Q: The target is an ArsR family transcriptional regulator from Myxococcales: MAARNTQAALTARQFQAVAKALSDPRRMALLESIGSQREYSCQKLCSEAGVTKGTVSHHVRELMRAGLIEERKEGQYAFYEVRREVLAAYAAELMRRVARVG

The starting binder is a nanobody, numbered sequentially along its chain: EVQLLESGGGLVQAGDSLRLSCAASGRTSSLRFTGWFRQAPGKEREFVAAIDLKHEVMYYADSVKGRFTISRDNAKNTVYLQMNSLKPEDTAIYYCAAIGRRYTRITSFIENPDYWGQGTQVTVSS

Predicted structure:
Amino acid sequence: MAARNTQAALTARQFQAVAKALSDPRRMALLESIGSQREYSCQKLCSEAGVTKGTVSHHVRELMRAGLIEERKEGQYAFYEVRREVLAAYAAELMRRVARVG
Amino acid sequence: EVQLLESGGGLVQAGDSLRLSCAASGRTSSLRFTGWFRQAPGKEREFVAAIDLKHEVMYYADSVKGRFTISRDNAKNTVYLQMNSLKPEDTAIYYCAAIGRRYTRITSFIENPDYWGQGTQVTVSS
């Protein structure tokens, strides 16, 4: 697949946006839940989080703004998936900035 | 619609740098990805690099990662490809391409962009 031979990278601005999105423990937990499956429904997130649709929508919107998840709609239902290449690029950039020797 | 105009191609020596520009006009707010493909003589066109205009995530083919950098100037609706450490194998016609916002995945751009430029020749002599 052409995508397998493709590597993602983040701008400095996007790097900071990801860091901010991950700083909230509730938002991190939602990201972990979404990442546990290929696709994850909004209804399932609400029921598992024990919170309102409004609260879930806020955190999901923050994750989408950072580019960490994408939404796909089928009729009335929303599904989310993690953009794993963005997460990988964030981890690599973090290591490049602060864990390099020399 | 969207029109894409490339510039910056030319003849250079191995090891040199070049910067390609792709100026977009028309309904540019409708775009999700803009990027570059190339086609060498006798070969199939291949993906080089793209930028996700919504999130500013850059994607690179393995063959150019570390040597090429894609960037944009949003105020001028222009995307750049900075090509450093050029090799004879980089010789090709370079095409700017773009895809609309209804597509959210880079694989959609790689497989079937909506818009194409006319191409600009890059020739790298050994």

Every structure and outcome here is a model's prediction, not a measurement.

Does glycine in place of the binder's Arg32 leave predicted affinity intact?

A: No, it drops. In CDR1, Arg32 forms a salt bridge with the target's Glu70, despite lying near the target's positive Arg83. Glycine gives up that bridge, a likely cost, and the variant has no reliable binding pose.

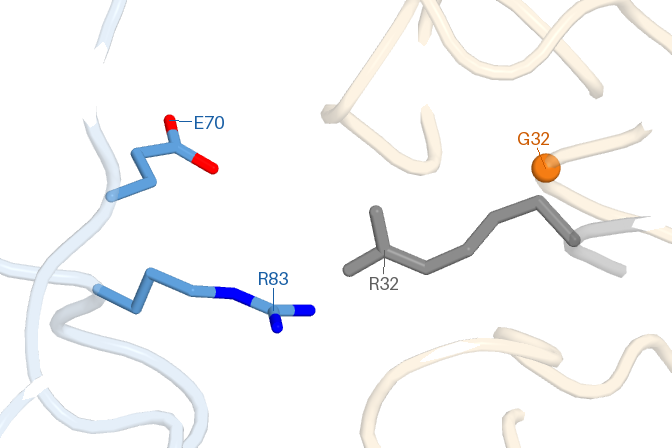
Glycine in place of Arg32 near Glu70 and Arg83, with the old side chain gray, the new residue orange and the target's residues blue. Dashes in these pictures mark polar contacts in a single prediction; only those that persist from model to model count as bonds in the text.

Q: Could histidine in place of Arg32, with tryptophan in place of Glu56, give a tighter hold?

A: No, the predicted hold is far looser. Glu56, in CDR2, pairs with the target's Arg13, so both replacements remove salt-bridge partners. The complex cannot be modelled with confidence, and the blame cannot be divided.

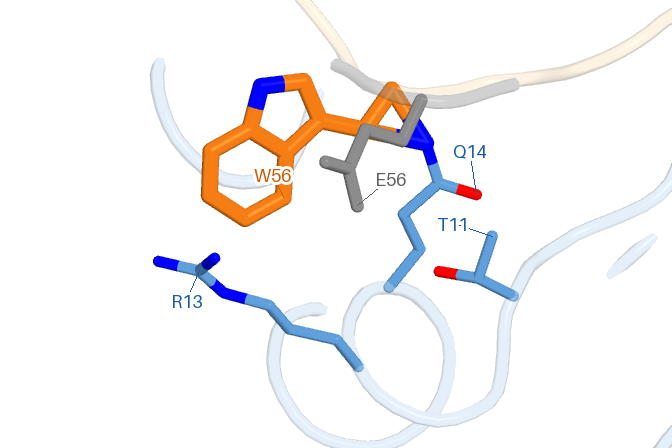
Tryptophan in place of Glu56, near the target's Thr11, Arg13 and Gln14.

Q: Does the variant with only serine in place of Glu56 lose affinity?

A: Yes, predicted affinity is lost, and the pose is uncertain. Serine is polar but short and neutral, which suggests that the target's Arg13 wants a negative partner.

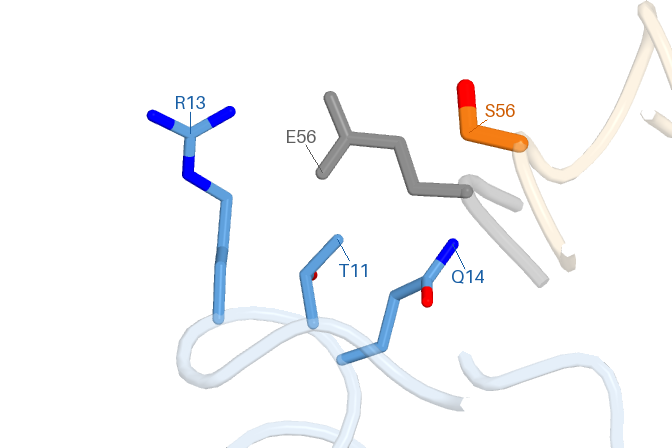
Serine in place of Glu56, near the target's Thr11, Arg13 and Gln14.

Q: Does tyrosine in place of Phe33 reduce affinity?

A: No, it raises predicted affinity, and this variant becomes the parent. Phe33, in CDR1, has no lasting target contact, while tyrosine just grazes the target's Arg83. The binder's His55 also gains hydrogen bonds to Arg83 and the target's Met64 backbone, so the added hydroxyl may help indirectly.

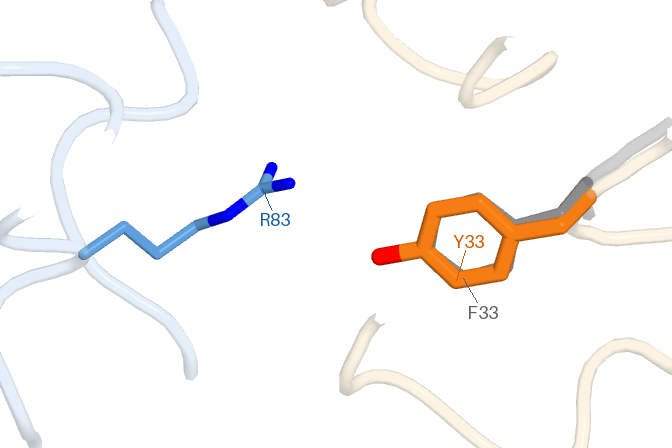
Tyrosine in place of Phe33, near the target's Arg83.

Q: Does proline in place of Asp52 leave affinity intact?

A: No, predicted affinity drops sharply, with no dependable pose. Asp52, in CDR2, forms a salt bridge with the target's Arg83. Proline removes the charge and restricts the backbone, and either could matter.

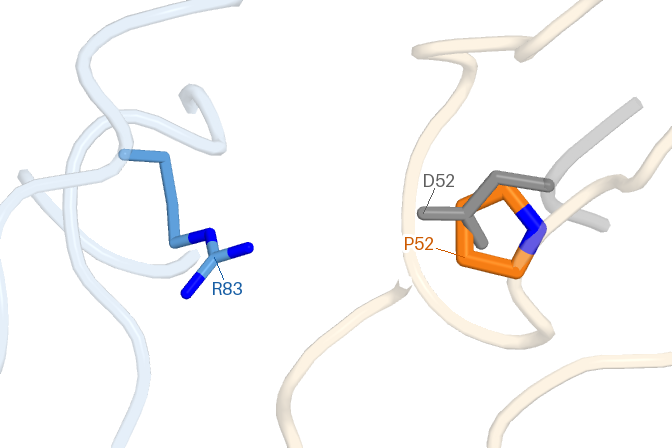
Proline in place of Asp52, near the target's Arg83.

Q: Could asparagine in place of Tyr33 tighten the hold?

A: No, the modelled hold is looser. The light contact with the target's Arg83 disappears, although the binder's Phe47 now rests against the target's Thr6. Polarity without tyrosine's reach seems insufficient.

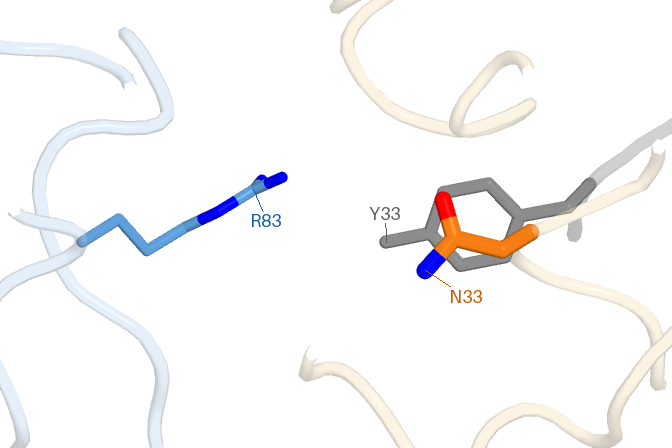
Asparagine in place of Tyr33, near the target's Arg83.

Q: Does the variant with glutamine in place of Arg32 and valine in place of Thr107 lose affinity?

A: Yes, predicted affinity falls steeply, and the pose is unresolved. Glutamine cannot form a salt bridge with the target's Glu70. Valine removes the hydroxyl of Thr107, a CDR3 residue lying against the target's Ala2 and Ala3. Either change could be responsible.

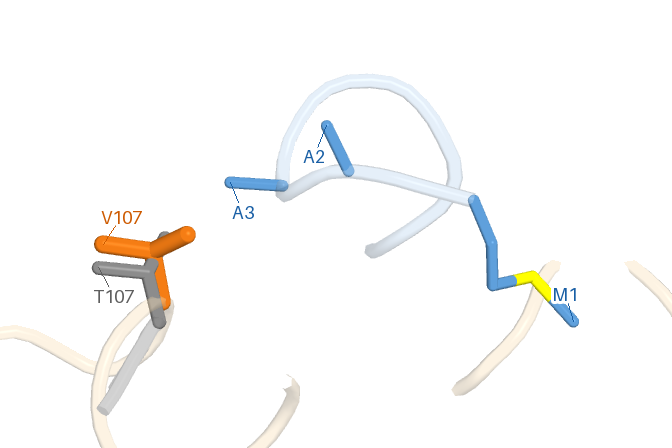
Valine in place of Thr107, near the target's Met1, Ala2 and Ala3.

Q: Does phenylalanine in place of both Tyr33 and His55 reduce affinity?

A: Yes, it reduces predicted affinity. Phe55, in CDR2, lies against the target's Met64, Arg65, Gly67 and Arg83, but cannot make histidine's hydrogen bonds. Phe33 loses the brush with Arg83 and has already fared worse than tyrosine, so Phe55's own effect is unclear.

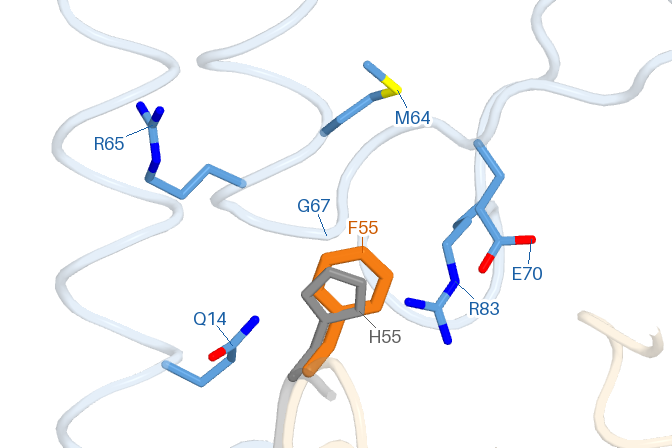
Phenylalanine in place of His55, near the target's Gln14, Met64, Arg65, Gly67, Glu70 and Arg83.

Q: Does tryptophan in place of Tyr33 leave affinity intact?

A: No, computed affinity drops greatly, and no trustworthy pose emerges. Tyrosine's slight contact with the target's Arg83 hardly explains so large a loss. The bulkier ring may crowd neighboring binder residues.

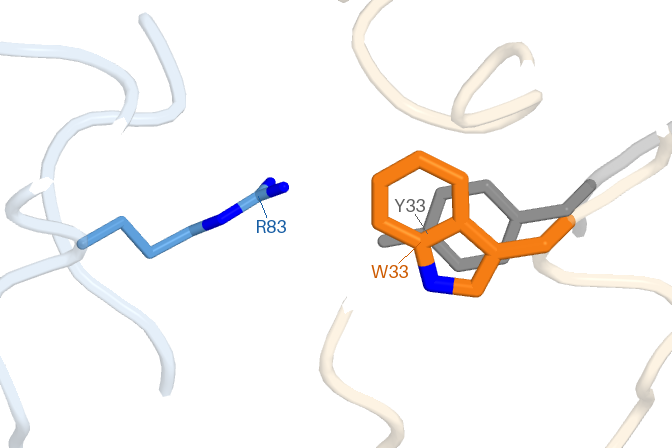
Tryptophan in place of Tyr33, near the target's Arg83.

Q: Could leucine in place of Ile106, with valine in place of Thr107, tighten the hold?

A: No, the expected hold is much looser, with an uncertain pose. In the parent's CDR3, Ile106 touches the target's Ala2, and Thr107 touches Ala2 and Ala3. Both variants containing Val107 fare badly, but neither isolates it.

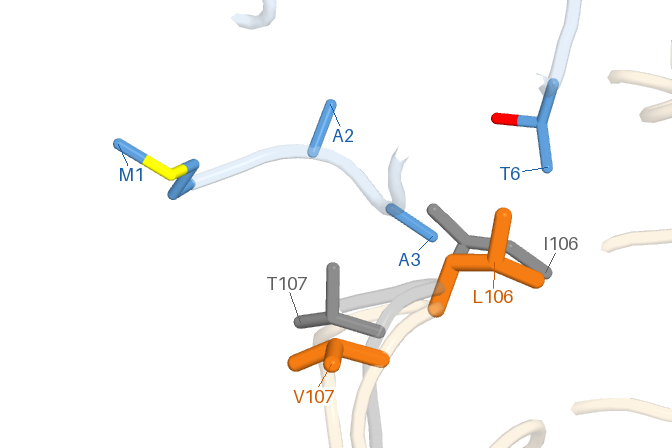
Leucine in place of Ile106 and valine in place of Thr107, near the target's Met1, Ala2, Ala3 and Thr6.

Q: Does the variant with leucine in place of Met58 and aspartate in place of Ser108 lose affinity?

A: No, it gains predicted affinity and becomes the parent. In CDR2, leucine keeps methionine's backbone hydrogen bond with the target's Ala9 and its packing against Ala9 and Thr11. Position 108, in CDR3, makes no stable target contact before or after. The contacts neither explain the gain nor assign it to one replacement.

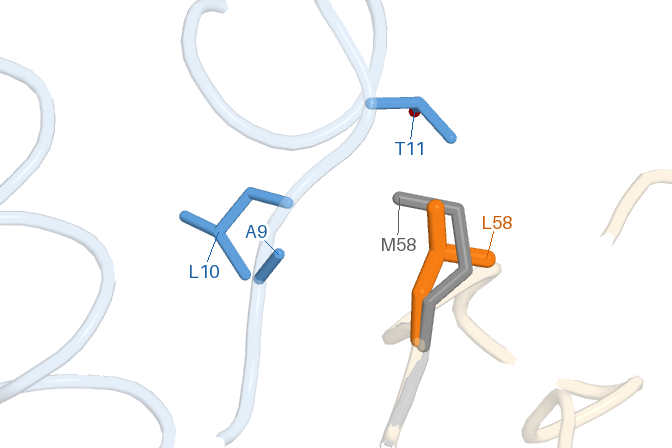
Leucine in place of Met58, near the target's Ala9, Leu10 and Thr11.

Q: Does valine in place of Thr104 reduce affinity?

A: No, it leaves predicted affinity about as is, and the parent keeps threonine. This CDR3 position stops touching the target's Glu70, while the binder's Phe47 meets the target's Thr6. The lost contact may be minor, or offset by the new one.

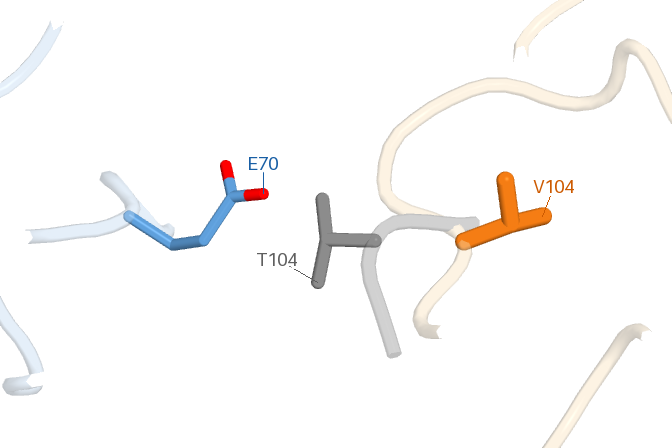
Valine in place of Thr104, near the target's Glu70.

Q: Does threonine in place of Val57 leave affinity intact?

A: Predicted affinity actually increases, making this the new parent. Val57, in CDR2, packs against the target's Leu10 and Val86. Threonine instead hydrogen bonds to the target's Gln14 through both backbone and side chain. It is about valine's size, so its hydroxyl probably adds a polar link without crowding.

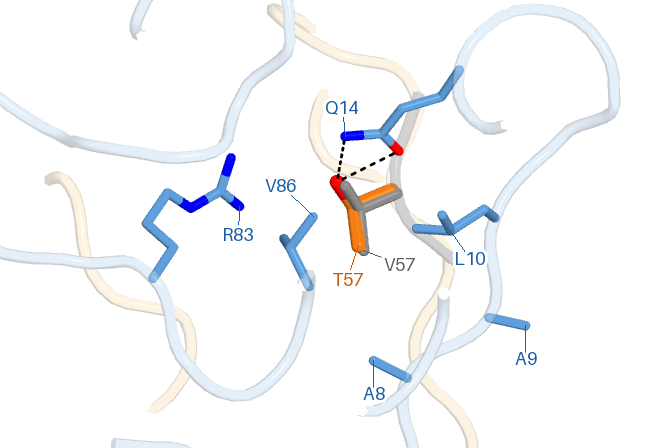
Threonine in place of Val57, near the target's Ala8, Ala9, Leu10, Gln14, Arg83 and Val86.

Q: Could arginine in place of Leu58 tighten the hold?

A: No, the predicted hold is far looser. The backbone bond to the target's Ala9 survives, but the packing against Ala9 and Thr11 goes. The binder's His55 trades its contact with the target's Gly67 and its hydrogen bonds to Met64 and Arg83 for a bond to Glu70 and packing against Arg83. The binder's Phe47 also meets the target's Thr6. A long, charged side chain seems to unsettle the fit.

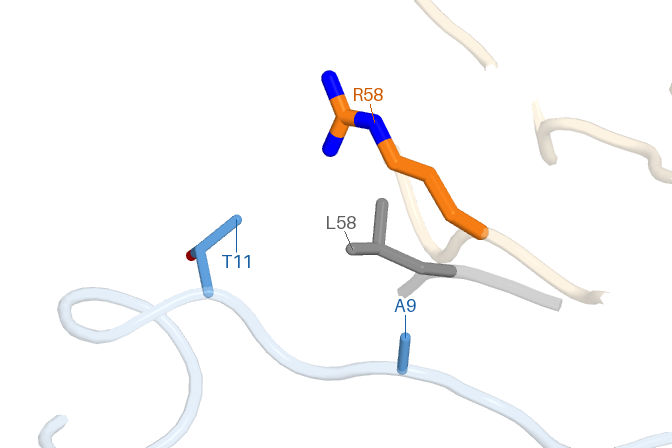
Arginine in place of Leu58, near the target's Ala9 and Thr11.

Q: Does the variant with tryptophan in place of Tyr33 and leucine in place of Thr57 lose affinity?

A: Yes, much of its predicted affinity is lost, and it has no convincing pose. Leucine lacks the hydroxyl that bonds to the target's Gln14, but Trp33 is already very costly alone, so leucine's share is unknown.

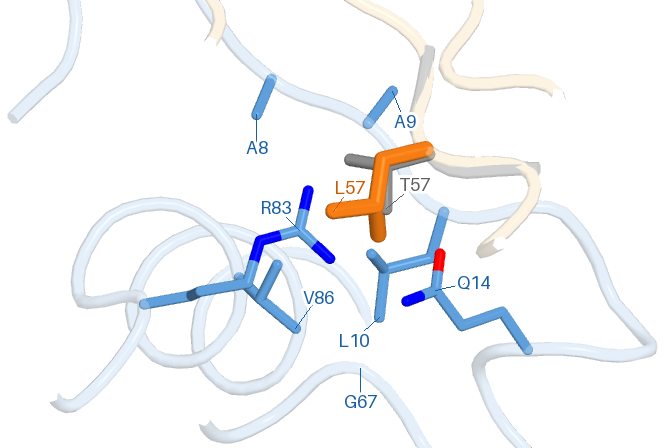
Leucine in place of Thr57, laid onto the parent's pose near the target's Ala8, Ala9, Leu10, Gln14, Gly67, Arg83 and Val86.

Q: Does asparagine in place of His55 reduce affinity?

A: Yes, it greatly reduces predicted affinity and leaves the pose in doubt. Histidine rests on the target's Gly67 while bonding to Arg83 and the Met64 backbone. Asparagine can hydrogen bond too, but may lack the reach and shape to span these partners.

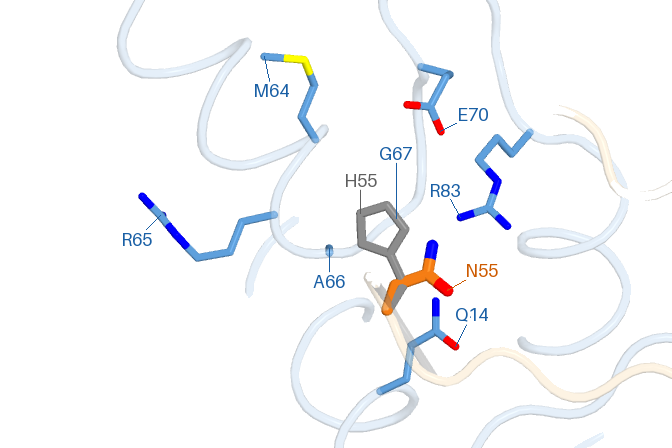
Asparagine in place of His55, laid onto the parent's pose near the target's Gln14, Met64, Arg65, Ala66, Gly67, Glu70 and Arg83.

Q: Do glycine in place of Tyr33 and valine in place of Asp52 leave affinity intact?

A: No, modelled affinity drops steeply, without a reliable pose. Both the ring beside the target's Arg83 and the charge paired with it are gone. That fits earlier losses at these positions, though their effects here are inseparable.

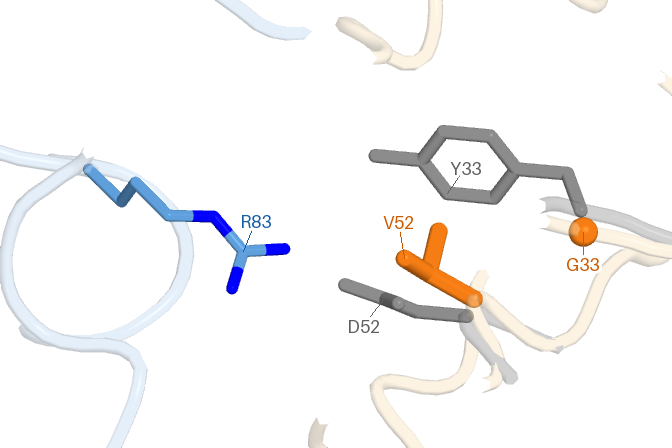
Glycine in place of Tyr33 and valine in place of Asp52, laid onto the parent's pose near the target's Arg83.

Q: Could phenylalanine in place of Leu58, with valine in place of Thr104, tighten the hold?

A: No, the predicted hold is much looser, and the pose is unsettled. Val104 alone makes little difference in an earlier parent, so suspicion falls on Phe58. Its rigid ring may fit poorly where leucine meets the target's Ala9 and Thr11.

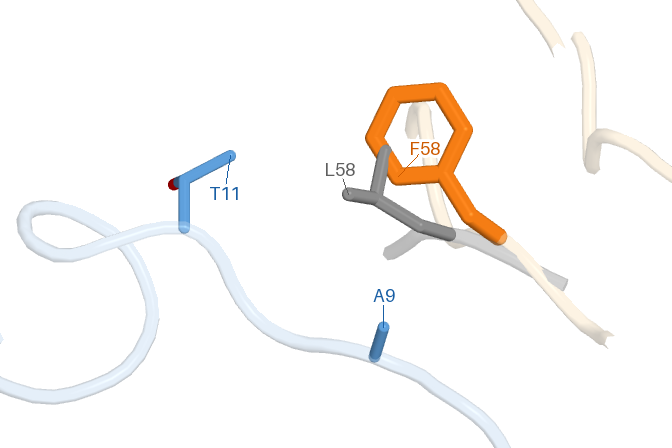
Phenylalanine in place of Leu58, near the target's Ala9 and Thr11.

Q: Which design comes out best overall?

A: The one carrying Tyr33, Thr57, Leu58 and Asp108. It is predicted to bind far better than the starting nanobody, with moderate confidence in its interface.

Its sequence is: EVQLLESGGGLVQAGDSLRLSCAASGRTSSLRYTGWFRQAPGKEREFVAAIDLKHETLYYADSVKGRFTISRDNAKNTVYLQMNSLKPEDTAIYYCAAIGRRYTRITDFIENPDYWGQGTQVTVSS

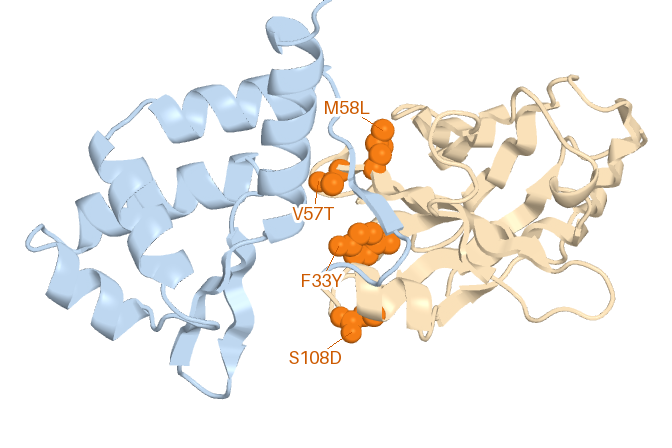
The whole final complex, with the target pale blue, the binder pale orange and side chains that differ from the start as orange spheres.

Q: What does this target want from a binder?

A: The predictions favor an interface centered on CDR2 and the framework just after it. The binder's Leu58, Tyr60 and Asp62 pair backbone to backbone with the target's Ala9, Gln7 and Asn5. The binder's Tyr59 hydrogen bonds to the target's Arg83 and Glu85, and its Lys65 to Gln7. In CDR3, Thr107 rests on the target's Ala2 and Ala3.

They also favor complementary charges: the binder's Arg32 against the target's Glu70, Asp52 against Arg83, and Glu56 against Arg13. The binder's Lys54 pairs with Glu70 too, though no variant tests it.

Elsewhere on the binder, they favor tyrosine at 33, histidine at 55 for its hydrogen bonds, threonine at 57 for the target's Gln14, and a nonpolar, nonaromatic side chain at 58, with leucine supported only alongside Asp108. They weigh against removing the salt bridges, and against tryptophan or asparagine at 33, asparagine at 55, and arginine or probably phenylalanine at 58.